The site on the bacterial chemotaxis protein CheW posed a problem of mixed chemistry. Its aliphatic side chains lay among charged and polar groups, largely on strands, and a partner covering such a surface had to compensate for the water it displaced. The starting binder was a 69-residue miniprotein that faced the site with two helices.

Target sequence: MNTASAPANKTVERTTALAGKYLTFKLAVEEFGLEILKVQEIIKMMDITRVPRTPEFVRGVINLRGKVIPVIDLRLKFGMDSLANTEKTCIIVVQVARRETTLTMGIIVDEVSEVLDITHEEIEPAPSFGSDLDTQFILGMAKTKGSVKILLDINKVLASEEIASLTSI

Starting binder sequence: DKLREIRRLEAEYAEKREEFQNAHGEVIENYLKNGGKNQEEFYEKQSYIYEQYQEVEEQYLREMARVLQ

Backbone model:
């Protein structure tokens, strides 16, 4: 396929902007990372109230200190199998902003791993393999501590209309 | 001039962002090391840091919008 690579300077500039602290977590067997400042808090699993007529990846809502927030299952959003909850299952609370709309939401993850400093040398640009994948929500791929971690852009994981629908709950 | 002001704002914000990254990361690391105990204390620390960061980011965005108009 077309192998014309970006100039080395542009790759370094992009990955330099991505360097920093990340919260790493697991969805099934895959490891991911979120920019630490996108994480509002981490909470233990709690009972989730189903909301009818929502997409499958919307598991429902929770009451977080009086505020009702939607909870989504990224495993279903990404076409992965959902795992049964364990004592390691938890919810990462994030704030997503689109077009002057702000959405606070919970993300079910199978395990939160750690906080890592990731340097630009450890980050490669998001792959464009197969050209058939929507990877705009991937900031890059981090190679660190013996594994590859998918760095997510949480603002791009959901489409604008999905965000708007969730803010109406 | 505008360029000098833009560089100053960007440097100030980058420095503050790094401080918040470190503070927030430390609180999360301590929470994970304690096996997720003391959820209320964890919430209070996270909320304080997150709110301070949101205020700093909002101020930065207002200042940058003013300079770029």
């Amino acid at each position: 396929m077309n192998t014309a690579s970006a100039p080395a300077n542009k790759t370094v500039e992009r990955t330099t902007a991505l360097a920093g602290k990340y919260l790493t977590f697991k969805l099934a067997v895959e490891e991911f990372g979120l920019e630490i400042l996108k994480v509002q808090e981490i909470i233990k699993m709690m009972d989730i109230t189903r909301v009818p007529r929502t997409p499958e990846f919307v598991r429902g809502v929770i009451n977080l200190r009086g505020k009702v927030i939607p909870v989504i299952d990224l495993r279903l959003k990404f076409g992965m199998d959902s795992l049964a909850n364990t004592e390691k299952t938890c919810i990462i609370v994030v704030q997503v902003a689109r077009r002057e709309t702000t959405l606070t939401m919970g993300i079910i993850v199978d395990e939160v791993s750690e906080v890592l400093d990731i340097t630009h040398e450890e980050i490669e640009p998001a792959p464009s393999f197969g050209s058939d994948l929507d990877t705009q929500f991937i900031l890059g791929m981090a190679k660190t501590k013996g594994s590859v971690k998918i760095l997510l852009d949480i603002n791009k994981v959901l489409a604008s209309e999905e965000i708007a629908s969730l803010t109406s709950i | 001039d505008k360029l000098r002001e833009i560089r100053r704002l960007e440097a100030e914000y980058a420095e503050k962002r790094e401080e918040f990254q470190n503070a927030h990361g430390e609180v999360i690391e301590n929470y994970l090391k304690n096996g997720g105990k003391n959820q209320e204390e964890f919430y209070e620390k996270q909320s304080y840091i997150y709110e301070q960061y949101q205020e700093v980011e909002e101020q930065y965005l207002r200042e940058m919008a003013r300079v770029l108009q």

All structures were computed rather than measured, so every effect on binding should be read as a prediction. Each mutant was made from, and compared with, the reference, meaning the best design up to that point.

## Mutant 1: Gly25 and Gln39

Engineered into the starting binder, Gly25 to Ser and Gln39 to Arg greatly loosened predicted binding. Gly25, in the first helix, had grazed target Ile36 and Val115, while Gln39, in the second, had hydrogen-bonded to the backbone of target Ile42 and rested against Ile43. The mutant could not be placed reliably, and neither mutation could be singled out.

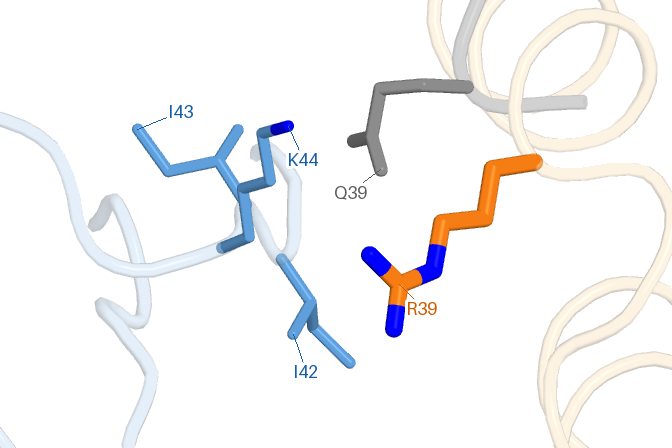
Gln39 to Arg, with the old side chain gray, the new one orange, and target Ile42, Ile43 and Lys44 blue. These views use one predicted model apiece and draw its polar contacts as dashes; only those that persist from model to model count as bonds in the text.

## Mutant 2: Glu29 and Tyr31

The mutant combining Glu29 to Leu with Tyr31 to Phe was computed to be affinity-reducing. In the first helix, leucine only brushed target Val115, against which glutamate had packed. Phenylalanine still met target Ile42 but lacked the tyrosine hydroxyl. Either difference could have mattered.

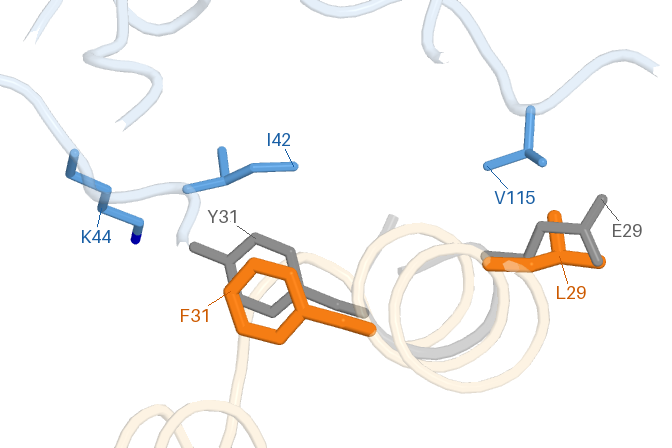
Tyr31 to Phe and Glu29 to Leu, with target Ile42, Lys44 and Val115.

## Mutant 3: Gln21 and His24

The binder was altered by Gln21 to Ala and His24 to Asn, and its modelled grip tightened. Alanine kept contact with target Leu37 but gave up Lys21 and Ile36. A turn along the first helix, asparagine still packed against target Ile36 and bonded to its backbone, whereas histidine had bonded to that of Val39.

Binder Gln46 now bonded to the target Val39 backbone, and binder Tyr50 to target Gln40. This rearranged network may have explained the gain. Both mutations entered the reference.

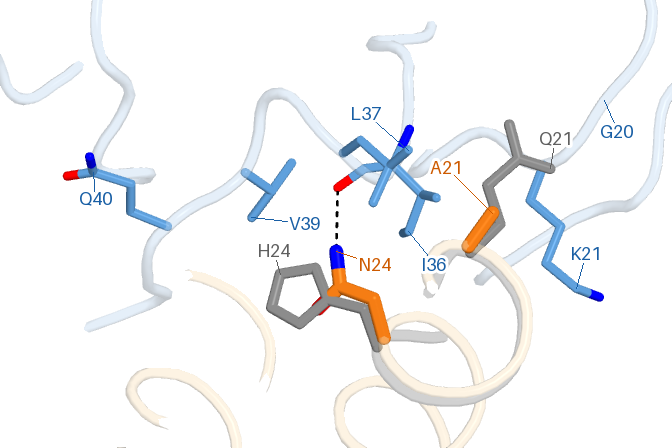
Gln21 to Ala and His24 to Asn, with target Lys21, Ile36, Leu37, Val39 and Gln40.

## Mutant 4: Phe42

Introduced into the new reference, Phe42 to Ile loosened predicted binding. The ring had reached from the second helix to target Glu41 and Ile42, whereas the shorter, branched replacement found no lasting partner. The hydrogen bonds just gained by binder Gln46 and Tyr50 also disappeared, suggesting that the ring helped to seat this helix.

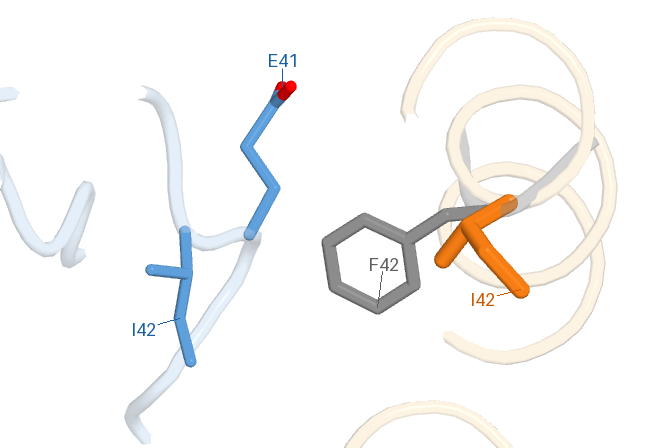
Binder Phe42 to Ile, with target Glu41 and Ile42.

## Mutant 5: Arg17

The Arg17 to Gln mutant was classed as affinity-reducing in the predictions. Arginine, in the first helix, had lain against target Leu37, which glutamine scarcely reached. With a nonpolar partner, side-chain length may have counted for more than charge.

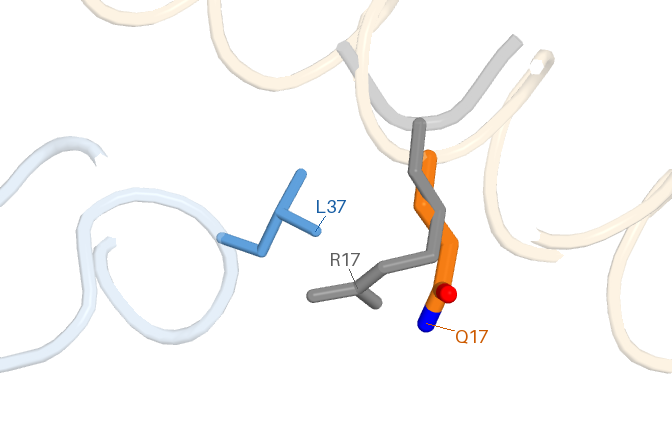
Arg17 to Gln, with target Leu37.

## Mutant 6: Ile28

Changing Ile28 to Leu greatly loosened the binder's modelled grip. From the first helix, isoleucine had fitted against a hydrophobic cluster of target Ile36, Val39 and Val115. Its isomer gave no dependable bound arrangement, which suggested that the position of the branch mattered as well as hydrophobicity.

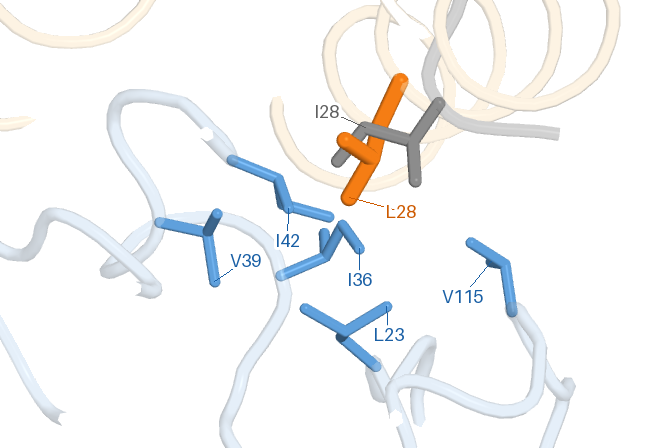
Ile28 to Leu, with target Leu23, Ile36, Val39, Ile42 and Val115.

## Mutant 7: Gly25 and Glu29

Built into the reference, Gly25 to Ala and Glu29 to Leu sharply weakened predicted binding. Alanine packed against target Lys21, leucine retained target Val115, and binder Asn22 gained a hydrogen bond to Lys21, so the contacts did not explain the loss. Both mutants replacing Gly25 had fared very poorly, hinting at limited room there, but each carried a second mutation.

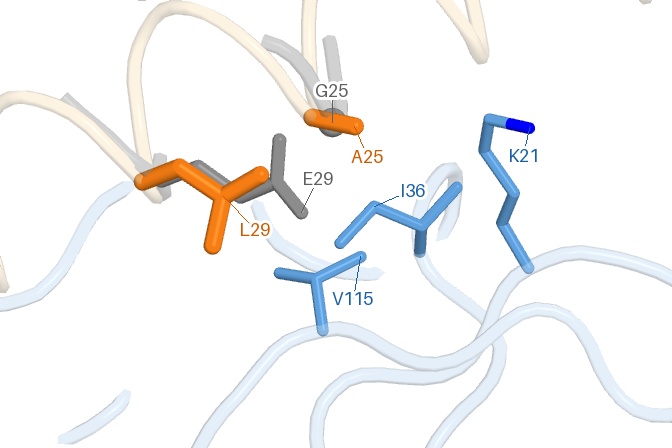
Gly25 to Ala and Glu29 to Leu, with target Lys21, Ile36 and Val115.

## Mutant 8: Tyr31

For Tyr31 to Glu, the computed classification was strongly affinity-reducing. In the reference, tyrosine both covered target Ile42 and bonded to its backbone, while glutamate made no persistent contact. Binder Ile28, Phe42 and Gln46 lost interactions too. A short, charged side chain was probably a poor substitute for a ring on this nonpolar surface.

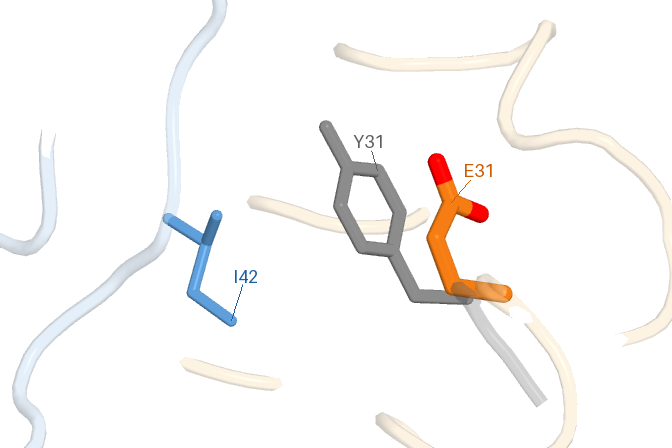
Tyr31 to Glu, with target Ile42.

## Mutant 9: Gly36

The binder was altered by Gly36 to Ile, and its predicted hold became much looser. Glycine, in the loop between the helices, had only skimmed target Lys44. Isoleucine packed against target Lys44 and Cys90, but binder Tyr50 lost its bond to target Gln40. A side chain branched close to the backbone may have strained the loop.

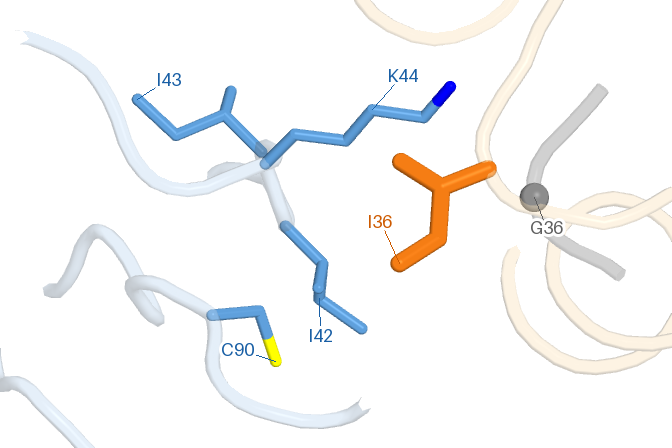
Binder Gly36 to Ile, with target Ile42, Ile43, Lys44 and Cys90.

## Mutant 10: Leu32

Engineered into the reference, Leu32 to Thr greatly loosened computed binding. Leucine, late in the first helix, had rested on target Val112, whereas threonine only grazed Val112, Ser113 and Glu114. Binder Asn24 and Ile28 lost some packing, and Tyr31 its hydrogen bond, as though the larger hydrophobic side chain had anchored the helix.

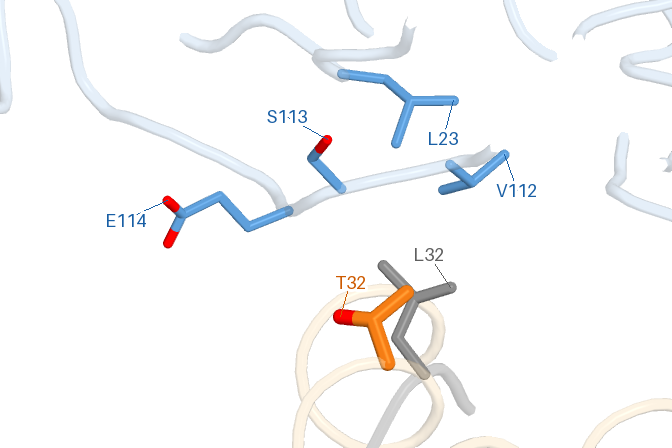
Leu32 to Thr, with target Leu23, Val112, Ser113 and Glu114.

## Mutant 11: Gly35 and Tyr43

The mutant bearing Gly35 to Val and Tyr43 to Leu was predicted to be strongly affinity-reducing. Loop position 35 lost its faint contact with target Lys44, and second-helix position 43 exchanged target Glu41 and Arg65 for Ile43. The target Ile42 backbone gained a bond from binder Gln46 but lost those from Tyr31 and Gln39. Either mutation could have caused this disturbance.

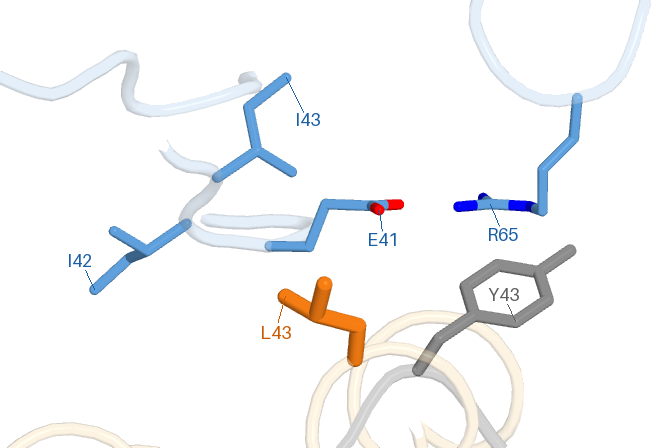
Tyr43 to Leu, with target Glu41, Ile42, Ile43 and Arg65.

## Mutant 12: Gln46

Changing Gln46 to Met tightened the binder's modelled grip. This second-helix position traded a hydrogen bond to the backbone of target Val39 for packing against the same residue. Methionine, flexible and similar in size, was perhaps less costly to remove from water than an amide. The mutation was carried forward.

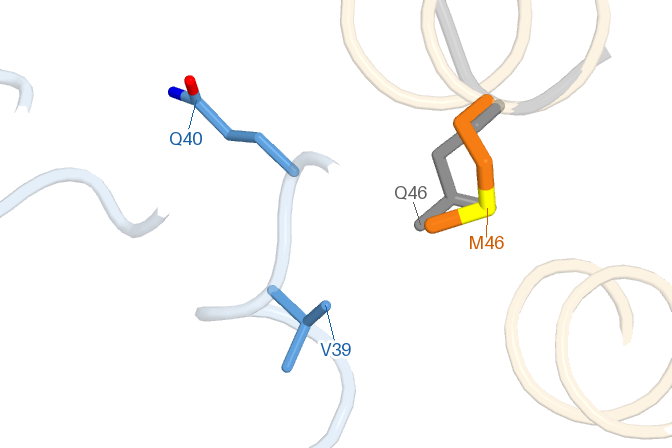
Gln46 to Met, with target Val39 and Gln40.

## Mutant 13: Phe42 and Ser47

Placed in the updated reference, Phe42 to Tyr and Ser47 to Ala greatly weakened predicted binding. Tyrosine kept target Glu41 but replaced packing against target Ile42 with a backbone hydrogen bond, and binder Met46 parted from target Val39. Position 47 made no consistent contact in either form. Suspicion thus fell on the added hydroxyl, although its effect was not isolated.

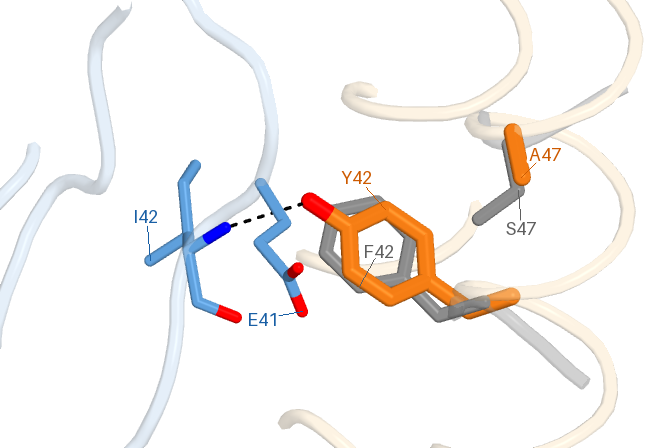
Phe42 to Tyr and Ser47 to Ala, with target Glu41 and Ile42.

## Mutant 14: Gln39

The Gln39 to Lys mutant was computed to be affinity-reducing. Glutamine had bonded to target Glu41 and the Ile42 backbone while lying against Ile43. Lysine sustained none of this despite the nearby negative charge, and binder Tyr43 and Met46 lost packing. The site appeared to prefer an amide, which can both donate and accept hydrogen bonds.

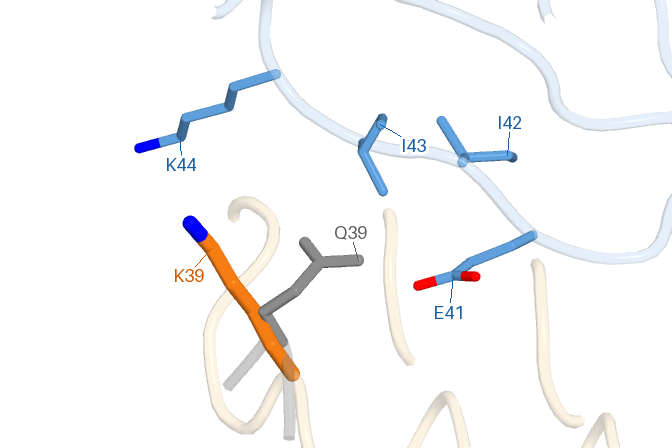
Gln39 to Lys, with target Glu41, Ile42, Ile43 and Lys44.

## Mutant 15: Gly36

The binder was altered by Gly36 to Lys, and its predicted grip stayed about as it was. Lysine lightly touched target Lys88 and Cys90, and binder Met46 lost contact with target Val39 at no evident net cost. The loop thus tolerated a residue other than glycine, possibly because this one was unbranched. The mutation was not retained.

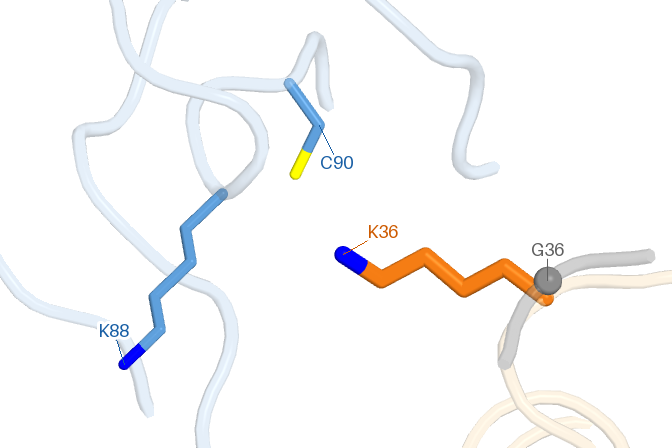
Gly36 to Lys, with target Lys88 and Cys90.

## Mutant 16: Asn22 and Leu32

Engineered into the reference, Asn22 to Ser and Leu32 to Asn greatly loosened modelled binding. Serine hardly reached target Lys21, against which Asn22 had packed, and position 32 exchanged packing on target Val112 for a bond to the Ser113 backbone. The binder shifted, its Asn24 and Ile28 losing interactions with target Ile36. Given the earlier threonine result, losing leucine seemed the likelier cause.

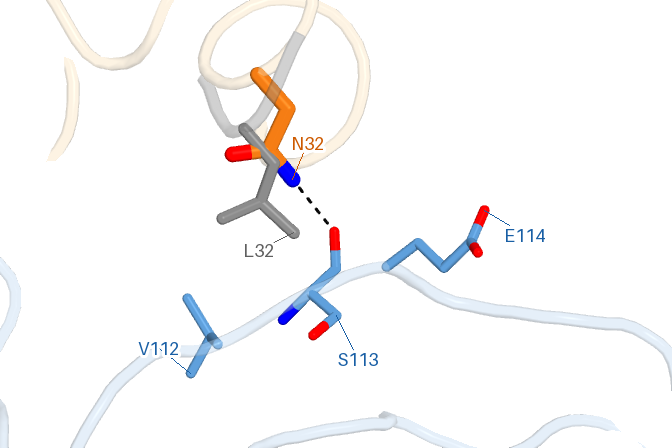
Leu32 to Asn, with the old binder overlaid on the new pose beside target Val112, Ser113 and Glu114.

## What the site favored

The best design carried Gln21 to Ala, His24 to Asn and Gln46 to Met. Its interface was modelled with confidence, and it was predicted to bind better than the starting binder.

Final binder sequence: DKLREIRRLEAEYAEKREEFANANGEVIENYLKNGGKNQEEFYEKMSYIYEQYQEVEEQYLREMARVLQ

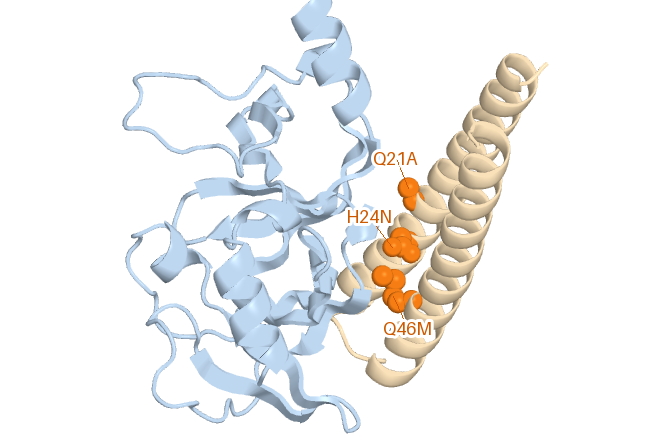
The final complex, with the target pale blue, the binder pale orange and the mutated side chains as orange spheres.

The predictions favored closely fitted hydrophobic groups: binder Ile28 against target Ile36, Val39 and Val115, binder Leu32 against target Val112, and the rings of binder Tyr31 and Phe42 over target Ile42. Around these, they favored a binder with an amide at 39, a long arginine at 17, methionine at 46, and Ala21 paired with Asn24.

They disfavored altered branching at 28, smaller polar residues at 31 or 32, loss of the ring at 42, lysine at 39 and isoleucine at loop position 36. Paired mutations argued more tentatively for keeping binder Gly25, Glu29, Gly35 and Tyr43. An added contact was no assurance of better predicted binding, particularly when existing interactions were lost elsewhere.